Engineer: The target is a nuclear transport factor 2 family protein from Bacillota, with this sequence: MGRTTQQYKAIEKVIEDYVTGTNGDVDLLKEKVFLPTALINGSPIAELYEIVKERGETHSTGCIDWADIQNGVASLRVLIEDWHGQDYVEYLQLLKENGRWTIISKAFDSYVDTFVI

The starting binder is this nanobody: EVQLVESGGGLVQPGGSLRLSCAASGFFFIFYLMSWVRQAPGKGLEWVATISPSGAEKYYVDSVKGRFTISRDNAKKSLYLQMNSLRAEDTAVYYCARSWTEPRDFSDLNYLDHRGQGTLVTVSS

Predicted complex (target, then binder):
Amino acid sequence: MGRTTQQYKAIEKVIEDYVTGTNGDVDLLKEKVFLPTALINGSPIAELYEIVKERGETHSTGCIDWADIQNGVASLRVLIEDWHGQDYVEYLQLLKENGRWTIISKAFDSYVDTFVI
Amino acid sequence: EVQLVESGGGLVQPGGSLRLSCAASGFFFIFYLMSWVRQAPGKGLEWVATISPSGAEKYYVDSVKGRFTISRDNAKKSLYLQMNSLRAEDTAVYYCARSWTEPRDFSDLNYLDHRGQGTLVTVSS
């Protein structure tokens, strides 16, 4: 078991791979990011893989704006900007098994930026 | 391949109610916003209501607020419109439609990328 800062950095790497994968690298999502039994809004994660294949490459950006890491479990809120022209707020649940963090659940909805800059 | 099939239209008197349904197939429903639009006889298309992918956010044109309720069932890949307190001006062909992006202006219909065949609602004494 590593210290919290090391676990956070490991989770950051999973989120980097998640953003890269949703930008067009489905194999990365399957191999490094999601548990095979993961859910997206209650549906099998394969629906995400299919929509990524269908829509093709894009260049969304994302960040973790909130995280709670406790031992082998974590909850994250991730902001995704410009995924095929749509922004998202996403809640991710992660589980650490055999030394690896994976996403086991994604819940998302569309997001309209209401902040004035 | 994308199919949107509306049903539930009919003839109803002013003040009556109808519930419209839309069965979706051929696409990954959970990723799309869903909308109802309508076309009154001799008129252009008018946006009526939109619902977010999760179903949590609902938007309505002012003329139907408080009378119409949009909903979705993602497990059944279905969209609904409950229409209460119907008026003669609600007479139209109602279309189920989908969009990828949430627009800043719902009345500009360019965000809609597919539309069904429609179901006719006639509100008449």
């Amino acid at each position: 078991m590593g210290r919290t800062t090391q676990q956070y950095k490991a989770i950051e790497k999973v989120i980097e791979d998640y953003v890269t994968g949703t930008n067009g690298d489905v194999d990365l999502l399957k191999e490094k990011v999601f548990l095979p039994t993961a859910l997206i809004n209650g549906s099998p994660i394969a629906e995400l893989y299919e929509i990524v294949k269908e829509r093709g490459e894009t260049h969304s950006t994302g960040c973790i704006d909130w995280a709670d890491i406790q031992n082998g479990v974590a909850s994250l809120r991730v902001l995704i900007e410009d995924w095929h022209g749509q922004d998202y707020v996403e809640y991710l649940q992660l589980l650490k098994e055999n030394g690896r963090w994976t996403i086991i659940s994604k819940a998302f909805d569309s997001y309209v930026d209401t902040f004035v800059i | 391949e994308v199919q949107l099939v509306e049903s539930g239209g009919g003839l109803v008197q002013p003040g009556g109610s109808l519930r419209l349904s839309c069965a979706a197939s051929g696409f990954f429903f959970i990723f799309y916003l869903m909308s109802w639009v309508r076309q009154a006889p001799g008129k252009g298309l008018e946006w009526v209501a939109t619902i977010s992918p999760s179903g949590a956010e609902k938007y309505y044109v002012d003329s139907v607020k408080g009378r119409f309720t949009i909903s979705r069932d993602n497990a059944k890949k279905s969209l609904y419109l409950q229409m209460n307190s119907l008026r003669a001006e609600d007479t139209a062909v109602y279309y189920c439609a989908r969009s990828w992006t949430e627009p800043r202006d719902f009345s500009d219909l360019n965000y809609l990328d597919h539309r069904g065949q429609g179901t006719l609602v006639t509100v008449s004494s």

Analyst: Every structure and outcome here is predicted, and none is measured.

Engineer: Numbering each chain sequentially, could W to Y at binder position 100 boost binding?

Analyst: No, it is predicted to reduce binding sharply. Binder W100, in CDR3, rests against target I51, R55, W83 and H84 and hydrogen bonds to the H84 backbone. The tyrosine variant has no reliable bound structure. Its smaller ring probably cannot reproduce the indole's fit.

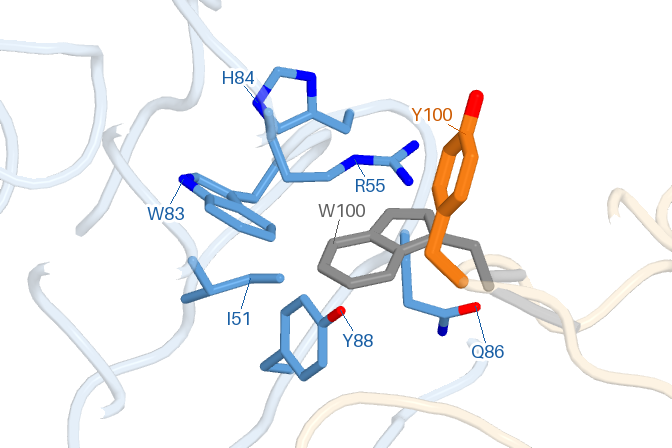
W to Y at position 100, with the old side chain gray, the new one orange, and target residues including I51, R55, W83 and H84 blue. The close-ups each come from a single predicted structure, whose polar contacts are dashed; a bond that most other predictions lack is treated as absent in the text.

Engineer: Quick sanity check on F to H at position 28: gain, loss, or wash?

Analyst: A predicted gain, and this variant becomes the reference. Binder F28, in CDR1, lies against the target's helical residues E50 and I51. Histidine keeps that packing and adds a hydrogen bond to target E47, so a polar ring seems to suit this acidic patch.

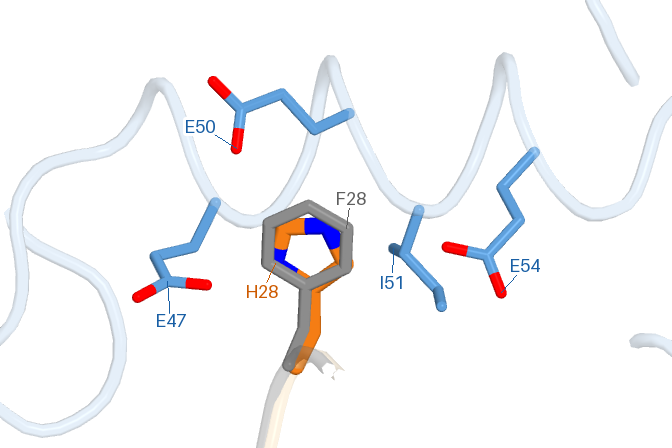
F to H at position 28, beside target E47, E50, I51 and E54.

Engineer: Is E to G at position 57 favourable or unfavourable for binding?

Analyst: Favourable in the predictions, so it joins H28 in the reference. Both residues at this CDR2 position only graze target D109, and the contacts don't explain the gain. Removing a negative charge near that aspartate, or freeing the loop, might help.

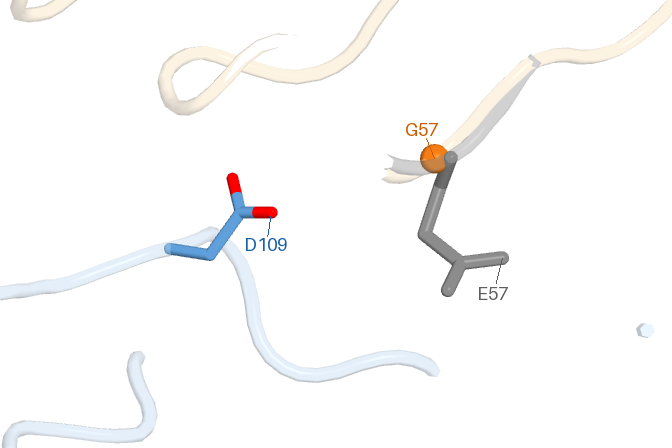
E to G at position 57, beside target D109.

Engineer: Does the variant with W to M at position 100 bind less well than the reference?

Analyst: Yes, it is predicted to bind less well. Methionine still reaches target R55 and W83, but gives up I51, H84 and the backbone hydrogen bond. A flexible hydrophobic chain appears to replace only part of the broad ring.

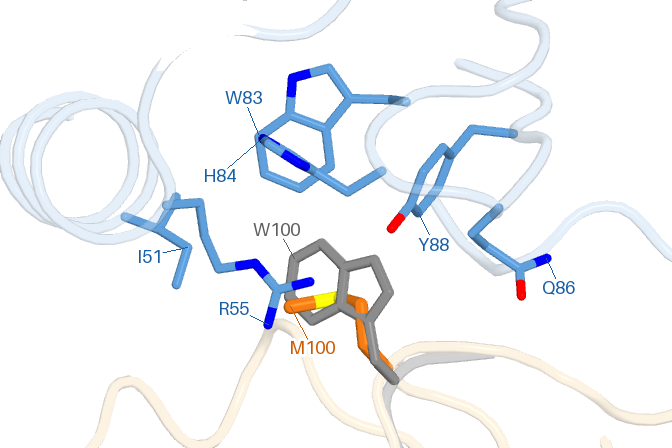
W to M at position 100, among target I51, R55, W83 and H84.

Engineer: Is the interaction likely to be reinforced by Y to F at position 32?

Analyst: No, the predictions have it badly undermined. Binder Y32 only brushes target E54 and R55, and phenylalanine makes no lasting contact. Binder W100 also loses its packing and hydrogen bond with target H84, and binder T101 leaves target G85. The tyrosine hydroxyl may help hold CDR3 in place.

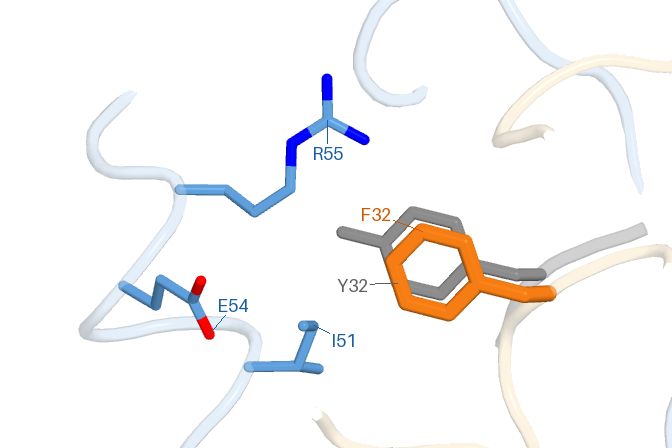
Y to F at position 32, near target I51, E54 and R55.

Engineer: After L to E at position 33, does the binder bind more or less avidly?

Analyst: Less avidly, as modelled. Binder L33 makes slight contact with target Q86 and S110, whereas glutamate hydrogen bonds to S110. That bond may not repay the cost of partly shielding a charge from water.

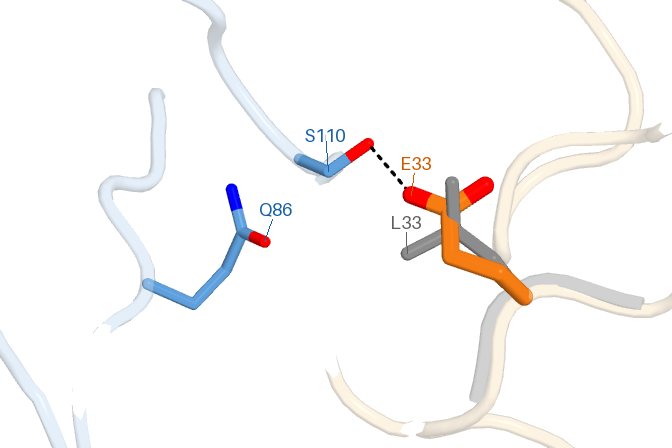
L to E at position 33, near target Q86 and S110.

Engineer: Could P to H at position 53 boost binding?

Analyst: No, predicted binding stays about level, so proline remains. Binder P53 sits against target F108. Histidine keeps that contact, packs against target S110, and hydrogen bonds to D109 and the S110 backbone. Elsewhere, binder F31 gains target W83 while binder I30 loses target E47. The extra bonds bring no evident net benefit.

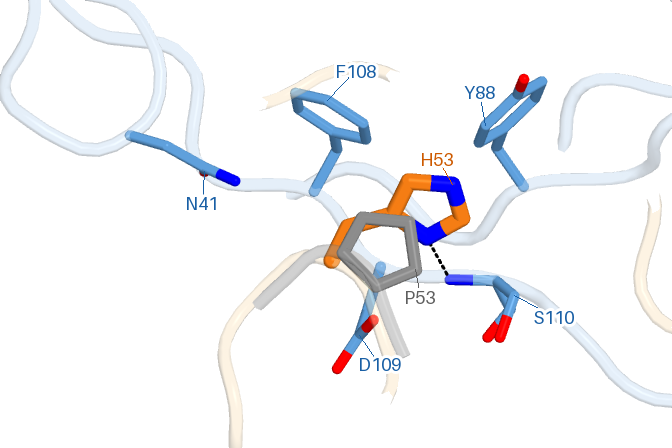
P to H at position 53, beside target F108, D109 and S110.

Engineer: Y to D at position 59: gain, loss, or wash?

Analyst: A predicted wash, and the reference stands. Binder Y59 skims target V112, while aspartate hydrogen bonds to target T114 and packs against T114 and F115. Binder L33, T50 and S52 also meet F115, though binder T101 loses target G85. This stretch near the target's end may be mobile and costly to pin down.

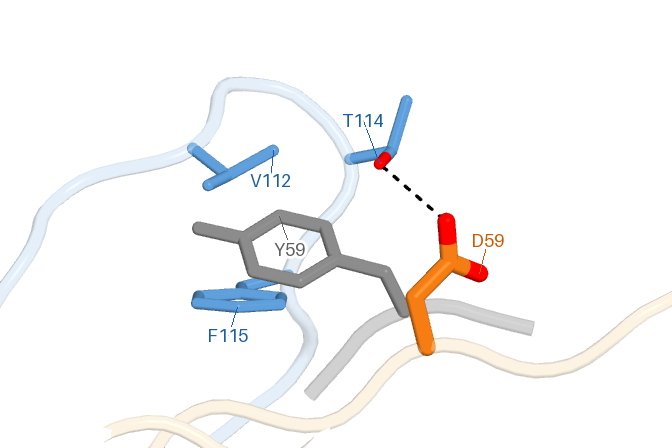
Y to D at position 59, near target V112, T114 and F115.

Engineer: State whether I to F at position 30 is favourable or unfavourable.

Analyst: Strongly unfavourable for predicted binding. Binder I30 touches target E47, and phenylalanine extends to I40, N41 and F108 as well. Binder H28 gains contacts with target E47 and E50. However, binder F31 loses target I40, E47 and L48 while picking up W83, which suggests that the new ring crowds its neighbour out of position.

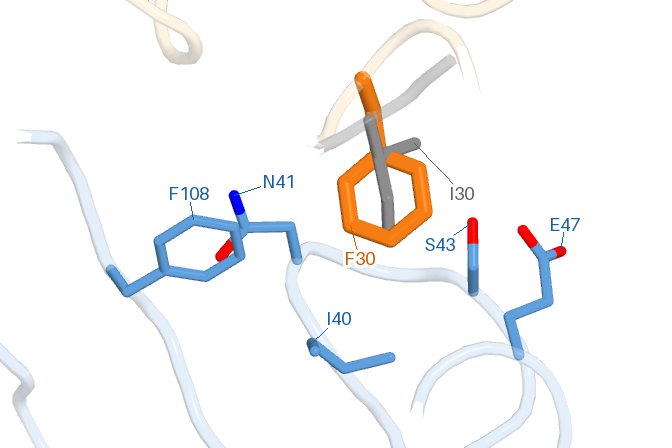
I to F at position 30, among target I40, N41, E47 and F108.

Engineer: Does the variant with L to F at position 33 bind less well than the reference?

Analyst: Yes, its computed binding is weaker. The ring presses against target S110, which leucine only brushes, and binder E102 loses its hydrogen bond to that serine. Added bulk here probably disturbs a useful polar contact.

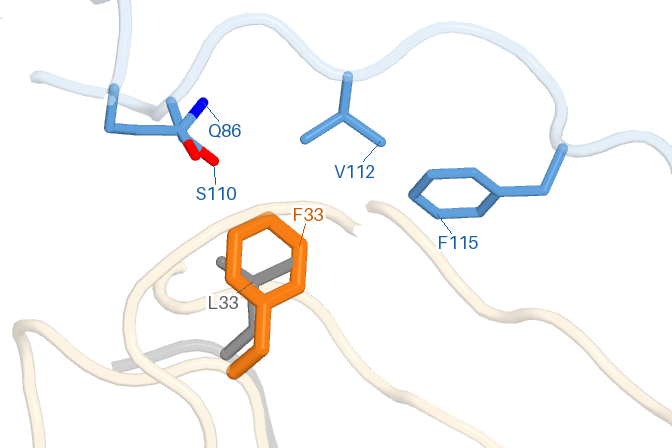
L to F at position 33, near target Q86, S110, V112 and F115.

Engineer: Is F to L at position 31 likely to reinforce the interaction?

Analyst: No, it is expected to undermine it severely. Binder F31 nestles among target I40, E47, L48, I51 and F108, a mostly hydrophobic patch. The leucine variant cannot be placed with confidence, so its contacts are unknown, but the smaller side chain may leave that space underfilled.

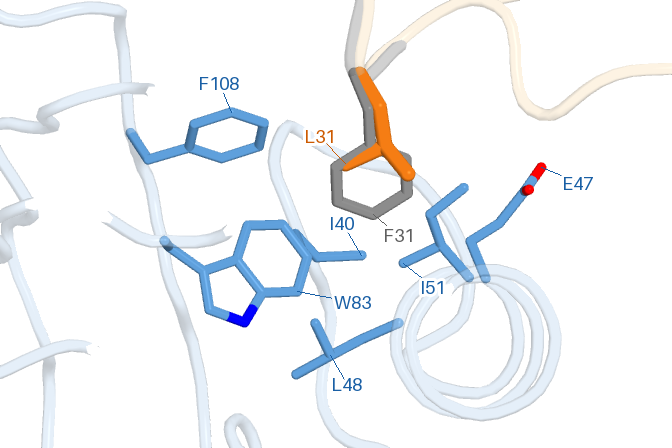
F to L at position 31, laid onto the earlier design's pose, among target I40, E47, L48, I51 and F108.

Engineer: After W to T at position 100, is binding more or less avid?

Analyst: Far less avid, the predictions suggest. Threonine merely grazes target R55, H84 and Q86, and seems too short to replace tryptophan's packing and hydrogen bond. Binder I30, T101 and E102 also lose their respective contacts with target E47, G85 and S110. New packing by binder Y32, Y59 and E102 does not compensate.

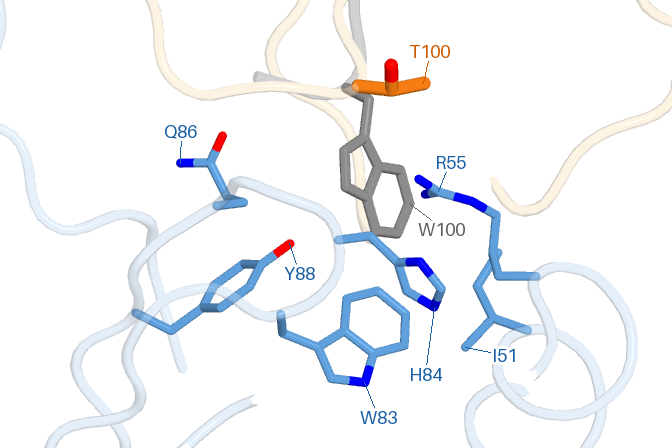
W to T at position 100, among target R55, W83, H84 and Q86.

Engineer: Could S to K at position 54 strengthen binding?

Analyst: No, predicted binding falls steeply. Binder S54 fits against target D109, hydrogen bonding through both backbone and side chain. The lysine variant yields no dependable pose. Although its charge complements aspartate, its long chain probably cannot keep this close geometry.

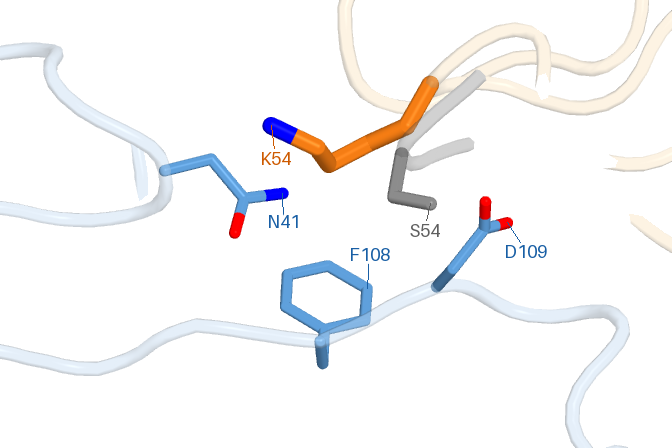
S to K at position 54, beside target N41, F108 and D109.

Engineer: Quick check on H to K at position 28: gain, loss, or wash?

Analyst: A predicted loss. Lysine keeps the packing against target E50 and I51 and replaces histidine's hydrogen bond with salt bridges to E47 and E50, while binder T101 loses target G85. These contacts don't clearly explain the result. Exposed salt bridges often contribute little, and a ring may fit better.

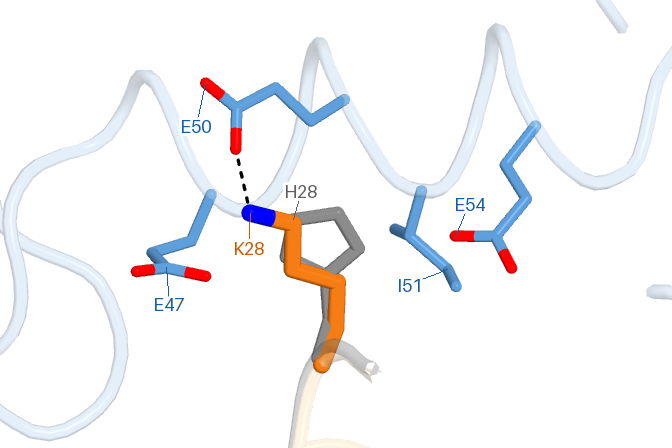
H to K at position 28, beside target E47, E50, I51 and E54.

Engineer: Is W to L at position 100 favourable or unfavourable?

Analyst: Unfavourable, as modelled. Leucine only skims target R55 and Q86, without tryptophan's packing or its bond to the target H84 backbone. Binder I30 also loses target E47. Hydrophobic character alone seems insufficient here.

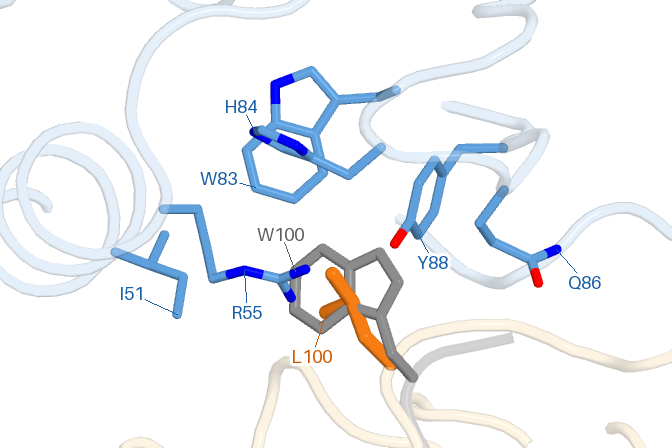
W to L at position 100, among target R55, W83, H84 and Q86.

Engineer: Does the variant with A to G at position 56 bind less well than the reference?

Analyst: No, it is predicted to bind better, and it becomes the reference, keeping H28 and G57. Alanine and glycine both make only marginal contact with target D109, and binder T101 loses target G85, so the contacts offer no explanation. Glycine may let CDR2 turn with less strain.

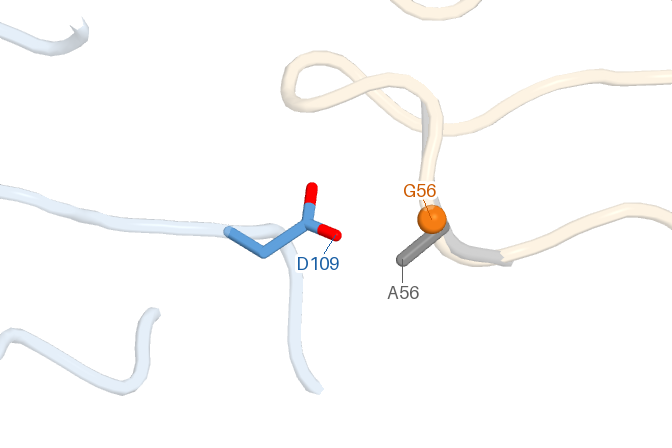
A to G at position 56, beside target D109.

Engineer: On this new reference, is the interaction likely to be reinforced by F to L at position 31?

Analyst: No, again it is predicted to be greatly undermined. This time leucine has a modelled position, keeping target I51 and F108 but losing I40, E47 and L48. Binder T101 regains target G85, while binder P53 loses target S110. This supports the idea that spanning the patch takes the full ring.

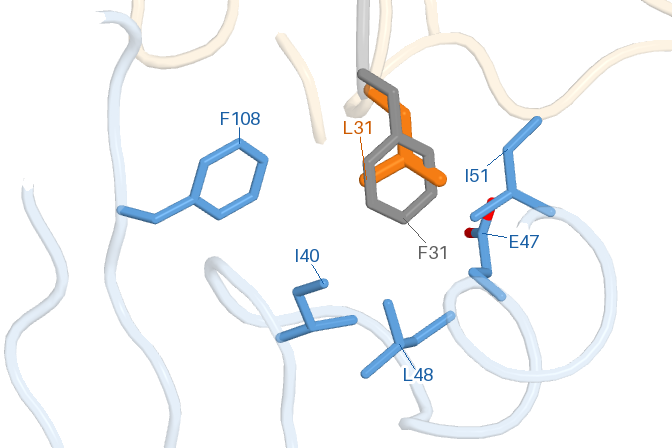
F to L at position 31, among target I40, E47, L48, I51 and F108.

Engineer: After Y to Q at position 32, does the binder bind more or less avidly?

Analyst: Much less avidly, by prediction. Glutamine loses tyrosine's light touch on target E54 and R55, and binder W100 loses target W83 and H84, including the backbone hydrogen bond. Since phenylalanine also unsettles W100, support for CDR3 may need both the ring and its hydroxyl.

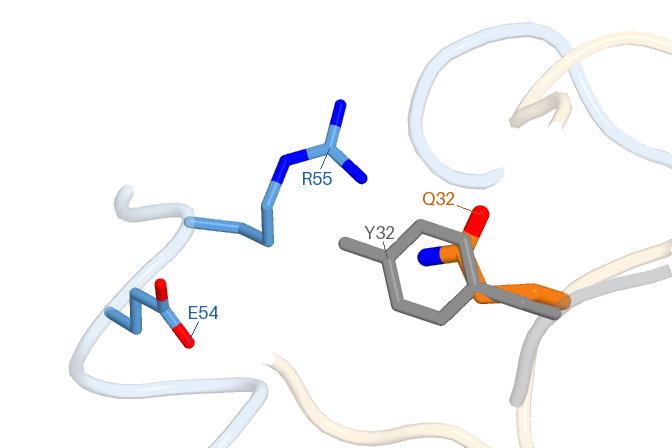
Y to Q at position 32, near target E54 and R55.

Engineer: Which design ranks best overall?

Analyst: The one combining F to H at position 28, A to G at position 56 and E to G at position 57. It ranks far above the start, with a confidently predicted interface. Its sequence is: EVQLVESGGGLVQPGGSLRLSCAASGFHFIFYLMSWVRQAPGKGLEWVATISPSGGGKYYVDSVKGRFTISRDNAKKSLYLQMNSLRAEDTAVYYCARSWTEPRDFSDLNYLDHRGQGTLVTVSS

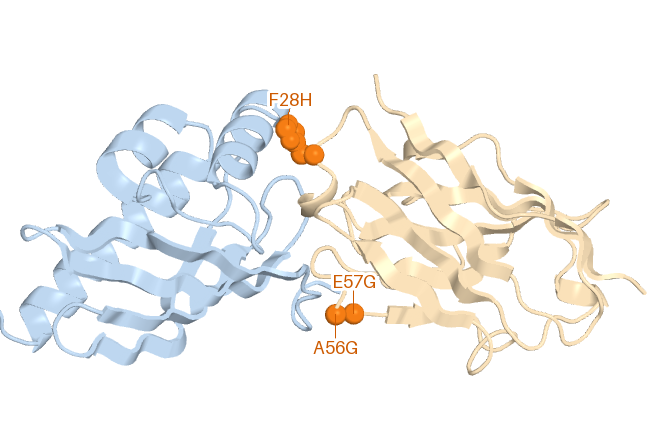
The whole final complex, with the target pale blue, the binder pale orange and the side chains that differ from the start as orange spheres.

Engineer: What does this target want from a binder?

Analyst: The predictions favour two aromatic anchors on the binder: F31 against target I40, L48, I51 and F108, and W100 against target I51, R55, W83 and H84, apparently supported by binder Y32. Around them, they favour histidine at 28 beside target E47, a small hydrogen-bonding serine at 54 against target D109, and glycines at 56 and 57. In the best design, binder S52 also bonds to target D109, binder E102 to target Q86 and S110, and binder R104 to the backbone of target D113.

They disfavour shrinking either anchor, replacing binder Y32, putting phenylalanine at 30 or 33, or introducing glutamate at 33 or lysine at 28 or 54. Extra contacts alone do not assure better predicted binding, especially when they displace those a neighbouring residue already makes.